# Design review: a minibinder against a Chloroflexota transporter-associated domain-containing protein

The target was a transporter-associated domain-containing protein from Chloroflexota, possibly just one domain of it.

Target sequence: MINEHTFQIDGSMRIEEANEEMGLSLPEGDDYETVAGLILSLLGHIPKPNEKLRYRGLKIVITEMKGLKIEKILLTREQQTATIQRVRHETEEEPKGKTTKDQKA

Starting binder sequence: NEEEEEESEEEAMRNFRRLIRGRFRYVLEQARGEPLEEVKKVLYAIFRSIMRRFLENEKFRKLKEKMKRVVKELVDEALEELRQ

Modelled complex:
């Protein structure tokens, strides 16, 4: 986890673990166990270092290859960033009330 | 009609086999010296990608099982060739 929108993970990380630890929504299915496996299936070819793709609101960059293996991946979330913010604001800011709704900023 | 549909399905299977064989050669070229388990994973991932593109056409969805069979055959063939 590098910053608010960007995560560096191992290609061997299981999709279930990535979703849980990083708040991602990658598809979990019988055909893929790891993030690398999903990416290979999305690409349909062996990627080159620094190759990029987009999937379901994520920008994915393959940052390191070792042979055929996707070793490291950089994920940038483009749509799902509100979760952490909500927790912080709810605890501290609490504007008062306008909780019902004028808080549309 | 049935005859036109069946000819279209046979053409789709021929195209699928040809694409898979081309990717087969591509993967084997990249796979020299790699562990067979990694090669197997890559072969299935790439072939699934190709199969998924064909199955986007609803009229070819009934070919899914045939396509799986072809993929398994070609994966087995590729792994056997690498063992030699």

All structures and binding effects described here were inferred by computation, and none was observed in an experiment.

## 1. Gln30→Leu + Val39→Ser

Gln30, in the binder's first helix, rested against target Ile46, while Val39, in the second helix, grazed target Leu68. As far as predicted binding went, Gln30→Leu + Val39→Ser was neutral, and the starting design remained the template, the best design so far and the base for the next variant.

Leu30 and Ser39 kept the same partners as the residues they replaced. Either both swaps mattered little or their effects offset each other.

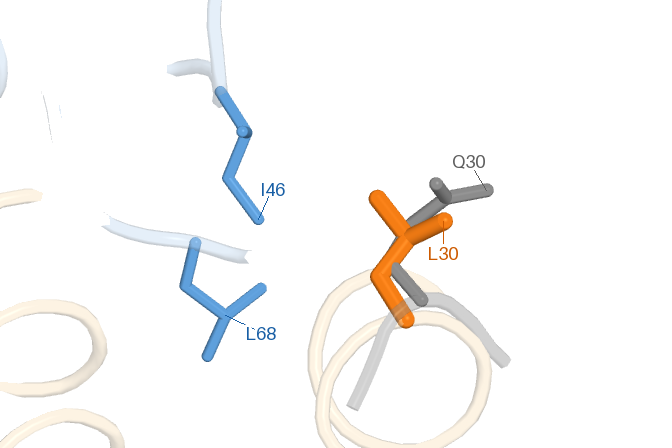
Gln30→Leu beside target Ile46 and Leu68, with the old side chain in gray, the new one in orange and target residues in blue. In every panel, a dashed line is a polar contact in that particular model; the text follows the consensus of the predictions, so the two can differ.

## 2. Tyr26→Met

Tyr26, in the binder's first helix, lay against target His45 and Ile46 and hydrogen-bonded to the latter's backbone. Tyr26→Met was predicted to leave the binder holding the target about as tightly, and it was not kept.

Met26 found no lasting contact, but neighboring binder Val27 settled against target Ile46. That new nonpolar contact may have made up for the loss of the ring and its hydrogen bond.

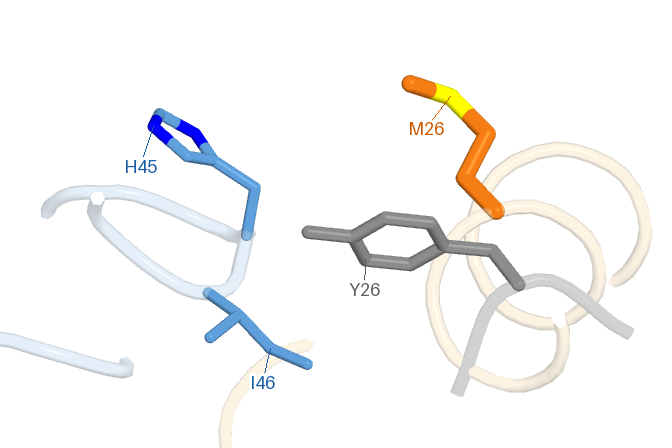
Tyr26→Met with target His45 and Ile46.

## 3. Val39→Ile + Val42→Ile

Both swaps added a carbon to a valine in the binder's second helix. Val39 brushed target Leu68, and Val42 sat against target Ile46 and Leu68. Predicted binding deteriorated sharply versus the template, which was retained.

The variant could not be placed reliably on the target, so its contacts were unknown. Crowding near this nonpolar patch was a plausible cause, although neither swap could be blamed individually.

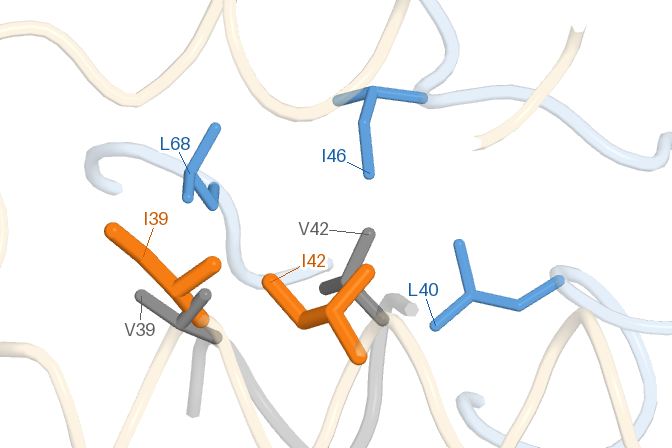
Val39→Ile + Val42→Ile with target Leu40, Ile46 and Leu68.

## 4. Ala31→Leu

Ala31, in the binder's first helix, made only glancing contact with target Leu68. The affinity prediction for Ala31→Leu was a steep decline from the template, and alanine stayed.

No dependable model of the complex emerged. Leucine would suit a nonpolar neighbor chemically, so the likelier problem was room, either against the target or between the binder's own helices. A light contact need not mean that there is space to fill.

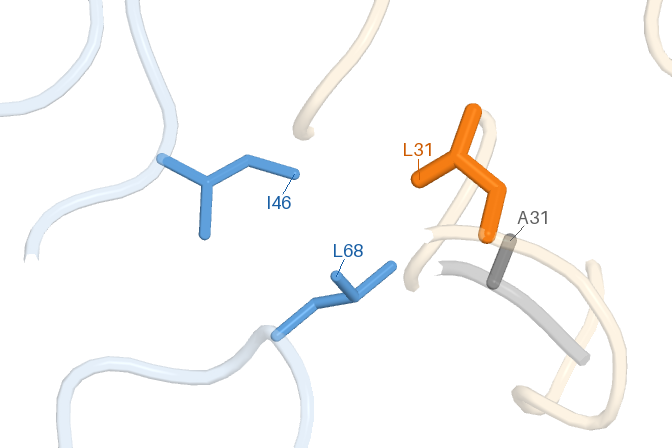
Ala31→Leu with target Ile46 and Leu68.

## 5. Glu38→Gln

Glu38, in the binder's second helix, skimmed target Leu68 and Lys69. The Glu38→Gln variant was predicted to bind about as well as the template and was not carried forward.

Gln38 lay more closely against both residues and hydrogen-bonded to the backbone of target Leu68. These gains may have been balanced by the loss of a negative charge near target Lys69.

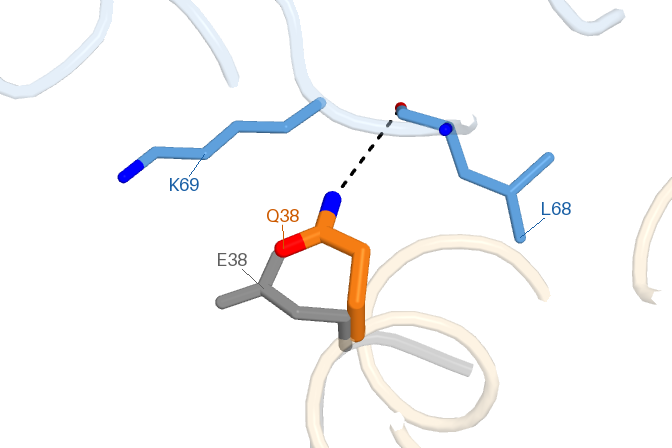
Glu38→Gln with target Leu68 and Lys69.

## 6. Glu34→Gln + Glu38→Lys

Glu34, in the loop joining the binder's first two helices, leaned on target Gly67 and Leu68, while Glu38 lightly touched target Leu68 and Lys69. For the Glu34→Gln + Glu38→Lys variant, computed binding deteriorated greatly, and both swaps were dropped.

The bound arrangement was too uncertain to interpret. Removing two negative charges and adding a positive one may have turned attraction to target Lys69 into repulsion, though the share of each swap was unresolved.

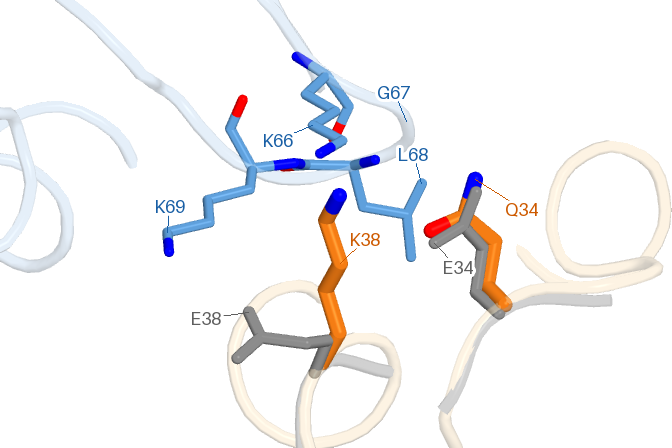
Glu34→Gln + Glu38→Lys, laid onto the earlier design's pose, with target Lys66, Gly67, Leu68 and Lys69.

## 7. Glu34→Phe + Val39→Met

Larger nonpolar side chains replaced binder Glu34, which contacted target Gly67 and Leu68, and binder Val39, which just reached that same leucine. In terms of predicted binding, the pair was detrimental, and the template stood.

No trustworthy placement of the binder was obtained. Extra bulk around target Leu68 or the loss of the loop's charge could have been responsible. As in variant 6, Glu34 was changed alongside another residue, so its own importance remained uncertain.

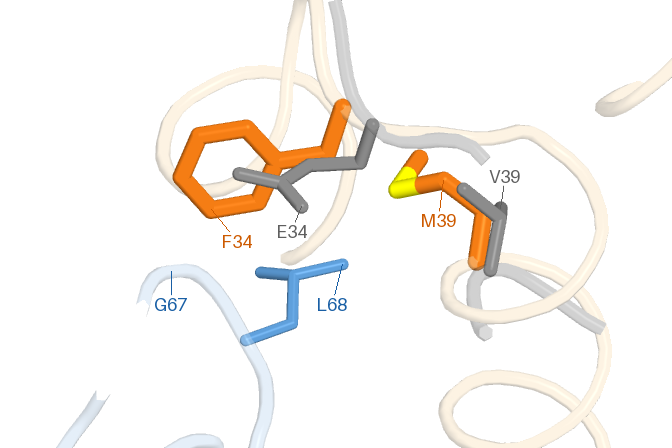
Glu34→Phe + Val39→Met with target Gly67 and Leu68.

## 8. Glu38→Tyr

This swap put an aromatic ring where binder Glu38 had lightly met target Leu68 and Lys69. Glu38→Tyr was predicted to leave the binder less tightly bound, and it was discarded.

The modelled complex was too unsettled to assign contacts. Because the uncharged glutamine had been tolerated here, tyrosine's size and rigidity seemed a better explanation than charge loss alone.

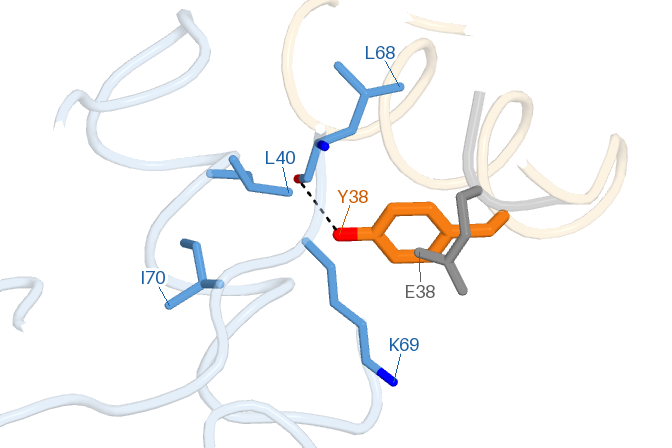
Glu38→Tyr with target Leu40, Leu68, Lys69 and Ile70.

## 9. Ala45→Asp

Ala45, in the binder's second helix, rested on Leu40 in a helix of the target. With Ala45→Asp, modelled binding deteriorated versus the template, so the swap was not adopted.

The variant had no well-defined position on the target. A carboxylate pressed against leucine would give up water without gaining a polar partner, which probably made aspartate a poor match for this site.

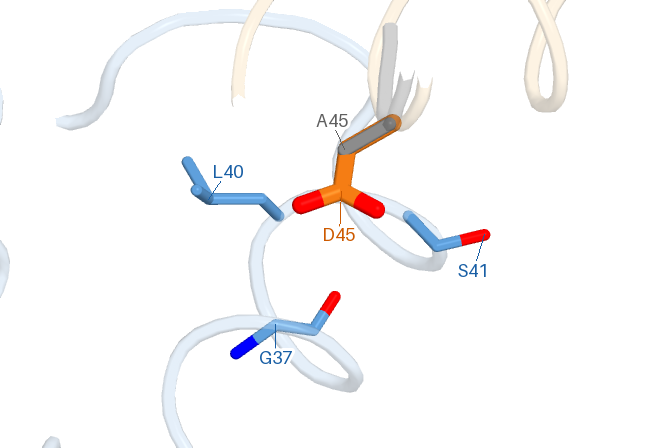
Ala45→Asp, laid onto the earlier design's pose, with target Gly37, Leu40 and Ser41.

## 10. Ile46→Lys

The binder's own Ile46, in its second helix, lay against target loop residues Gly44 and His45. Predicted affinity for Ile46→Lys showed a large decline from the template, and isoleucine was retained.

There was no reliable bound structure to inspect. A branched hydrocarbon can fit closely over the backbone exposed at a glycine, whereas a flexible, charged lysine probably lost that fit and was costly to bury.

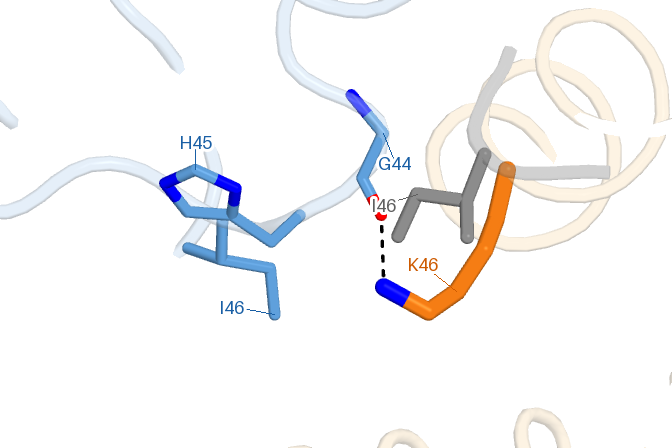
Binder Ile46→Lys with target Gly44, His45 and Ile46.

## 11. Ala45→Ile

Binder Ala45, whose methyl group met target Leu40, was here replaced by a larger, branched side chain. The Ala45→Ile variant was predicted to bind better, and it became the template.

Ile45 contacted both Leu40 and Ser41 of the target. Elsewhere, binder Arg23 gained contact with target His45, binder Val42 reached target Leu40, and binder Gln30 shifted from target Ile46 to Leu68. Binder Tyr26 lost its backbone hydrogen bond, and binder Glu34 lost contact with target Gly67. Fuller nonpolar coverage of the target helix probably outweighed those losses, a reading that also fitted the aspartate result.

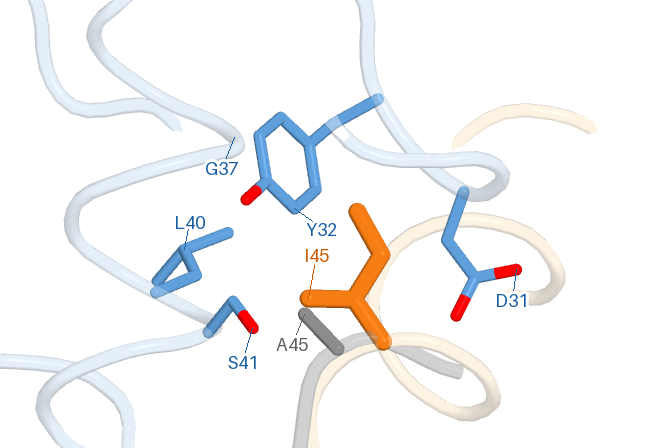
Ala45→Ile with target Asp31, Tyr32, Gly37, Leu40 and Ser41.

## 12. Val39→Gly

Binder Val39 still made only marginal contact with target Leu68, and this swap removed its side chain. For the Val39→Gly variant, predicted binding deteriorated, leaving the template as it was.

Gly39 remained just within reach of target Leu68. Binder Ala31 gained contact with that leucine, and binder Arg52 formed a salt bridge with target Asp31, so the contacts did not explain the decline. Glycine may have destabilized the second helix more than the serine in variant 1 had.

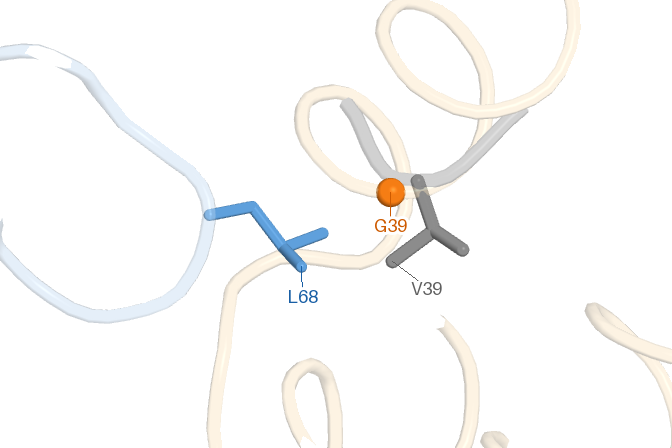
Val39→Gly with target Leu68.

## 13. Arg23→Gln + Tyr26→Arg

In the binder's first helix, Arg23 hydrogen-bonded to the backbone of target Gly44 and lay along target His45, while Tyr26 touched target Ile46. As far as computed binding went, Arg23→Gln + Tyr26→Arg was beneficial, and both swaps joined Ile45 in the template.

Gln23 kept the contact with target His45 but not the hydrogen bond, and Arg26 had no persistent partner. The contacts therefore did not account for the gain, and neither swap could be credited alone. As in variant 2, the tyrosine appeared dispensable.

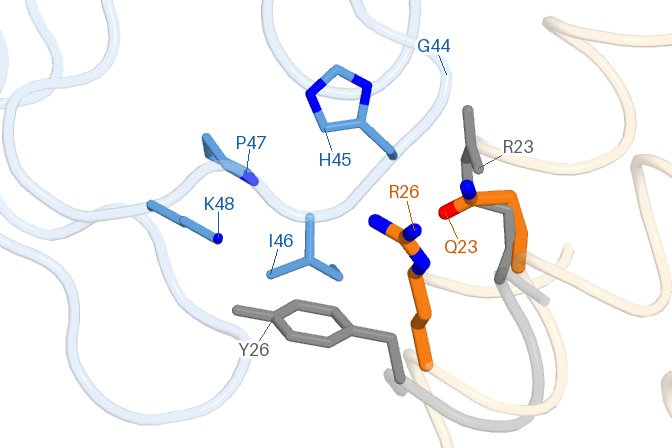
Arg23→Gln + Tyr26→Arg with target Gly44, His45, Ile46, Pro47 and Lys48.

## 14. Phe16→Leu + Gln30→Leu

Both positions lay in the binder's first helix. Phe16 had no sustained contact with the target, and Gln30 only brushed target Ile46, Gly67 and Leu68. Together, the swaps were predicted to leave the binder less tightly bound, and the pair was set aside.

Leu30 settled against target Ile46 and Leu68, binder Ser49 gained a hydrogen bond to the backbone of target Gly44, and Leu16 stayed out of the interface. Nothing in these contacts explained the decline. The smaller side chain at position 16 may have weakened the binder's internal packing.

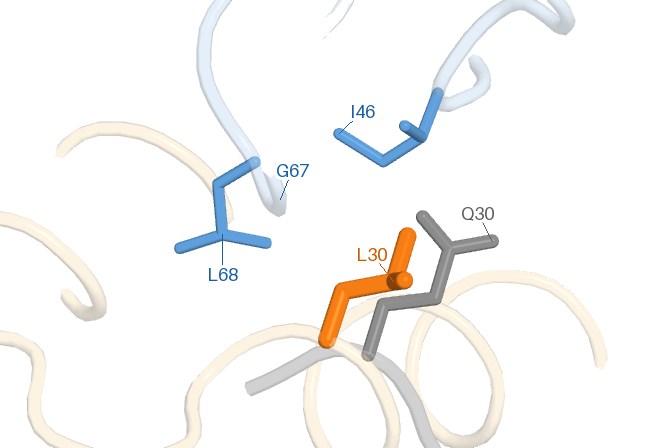
Gln30→Leu with target Ile46, Gly67 and Leu68.

## 15. Glu58→Pro

Glu58, in the binder's third helix, had no regular partner on the target. With Glu58→Pro, predicted binding held steady versus the template, and the swap was not kept.

Pro58 did not engage the target either. Proline often disrupts helices but is more easily accommodated near their beginnings, which may have been the case here.

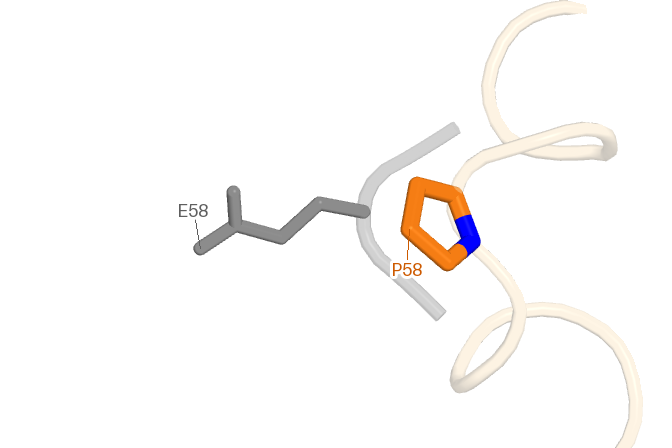
Glu58→Pro, with no target residue close enough to be drawn.

## 16. Gln30→Leu

Binder Gln30, in light contact with target Ile46, Gly67 and Leu68, was this time swapped alone. The affinity prediction for Gln30→Leu was an improvement over the template, and the swap was carried forward.

Leu30 made firmer contact with these same residues, probably because a hydrocarbon suited the nonpolar patch better than an amide did. This variant differed from variant 14 only at position 16, which implicated Phe16→Leu in that decline. The neutral result of variant 1 could have reflected either the accompanying Val39→Ser or the earlier template.

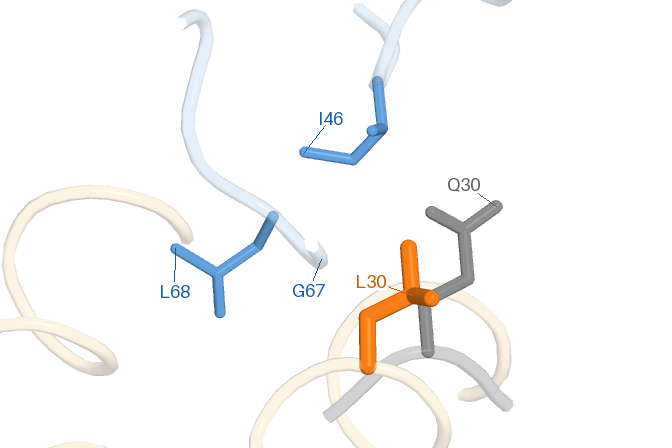
Gln30→Leu beside target Ile46, Gly67 and Leu68.

## 17. Lys41→Arg

Lys41, in the binder's second helix, made no consistent contact with the target. The Lys41→Arg variant was predicted to bind about equally well, and the template kept lysine.

Arg41 also found no lasting partner. Preserving the charge at a position outside the contact surface presumably changed little.

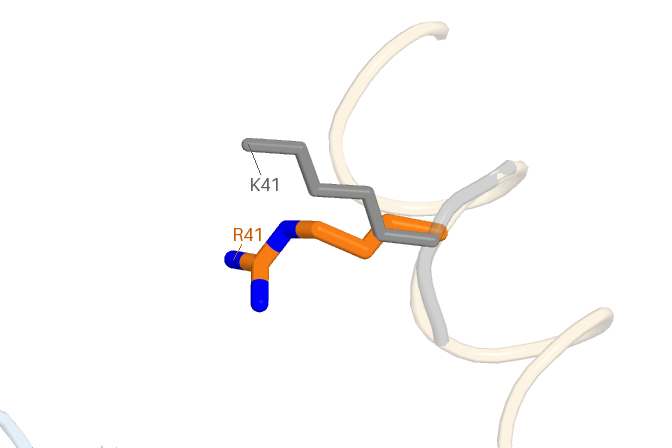
Lys41→Arg, with no target residue near enough to be shown.

## 18. Arg53→Gln

Arg53, late in the binder's second helix, hydrogen-bonded to the backbone of target Leu42. For the Arg53→Gln variant, predicted binding persisted essentially unchanged, and arginine stayed in the template.

The shorter Gln53 lost that bond and merely grazed target Leu43. The bond probably contributed little, as is common where water can readily take a side chain's place.

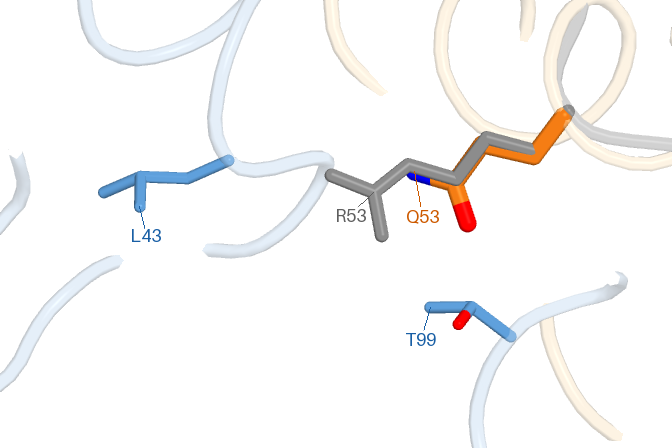
Arg53→Gln, with the old binder laid onto the new pose, beside target Leu43 and Thr99.

## 19. Leu36→Val + Arg53→Gln

Leu36, early in the binder's second helix, had no stable target contact, while Arg53 held its hydrogen bond to the backbone of target Leu42. For predicted binding, Leu36→Val + Arg53→Gln was neutral, and neither swap was adopted.

Val36 remained outside the interface, and Gln53 lightly touched target Leu43 and Gly44. Since Arg53→Gln had been neutral alone, shortening residue 36 appeared to have little effect as well.

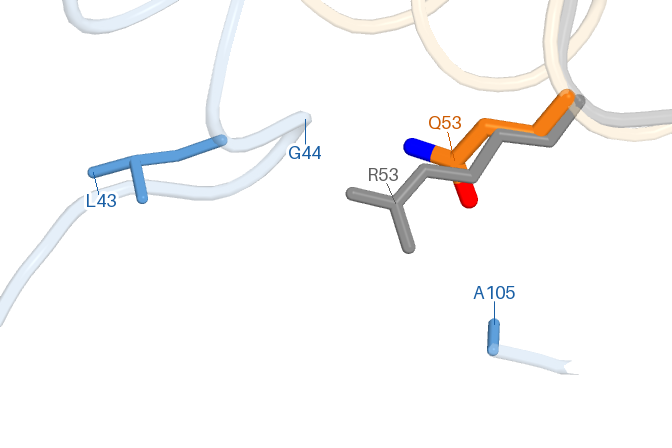
Arg53→Gln, with the old binder laid onto the new pose, beside target Leu43, Gly44 and Ala105.

## The resulting design

The best design was variant 16, which carried Arg23→Gln + Tyr26→Arg + Gln30→Leu + Ala45→Ile. It was predicted to bind far better than the starting design, and its interface was modelled with confidence.

Final binder sequence: NEEEEEESEEEAMRNFRRLIRGQFRRVLELARGEPLEEVKKVLYIIFRSIMRRFLENEKFRKLKEKMKRVVKELVDEALEELRQ

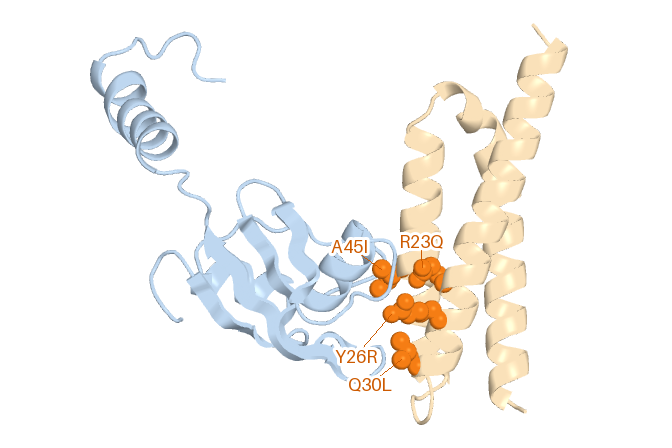
The whole final complex, with the target in pale blue, the binder in pale orange and the side chains that differ from the start as orange spheres.

## What the predictions favored

The predictions favored an aliphatic binder face over target Leu40, Ile46 and Leu68. The clearest gains came from isoleucine at binder position 45, which in the final model covered target Asp31, Tyr32, Leu40 and Ser41, and leucine at position 30, which spanned target Ile46, Gly67 and Leu68. Binder Val27 on target Ile46, binder Val42 on target Leu40, and binder Ile46 along target Gly44 to Ile46 completed that face.

Polar side chains bordered it. Binder Glu34 touched target Leu68 and formed a salt bridge with target Lys69, and binder Arg48 formed another with target Asp31. Binder Ser49 hydrogen-bonded to the backbone of target Ser41, and binder Gln23 rested on target His45. None of these positions was varied alone, so the case for them was mainly structural. Binder Arg53 and its hydrogen bond appeared replaceable.

The predictions disfavored charge in the nonpolar face, as with aspartate at binder position 45 or lysine at 46, and added bulk, as with leucine at 31 or tyrosine at 38. They also disfavored enlarging binder Val39 and Val42 together, and both pairs of swaps that removed Glu34. Glycine at 39 and leucine in place of Phe16 were best avoided too, probably because residues with little or no target contact still helped hold the binding helices in shape.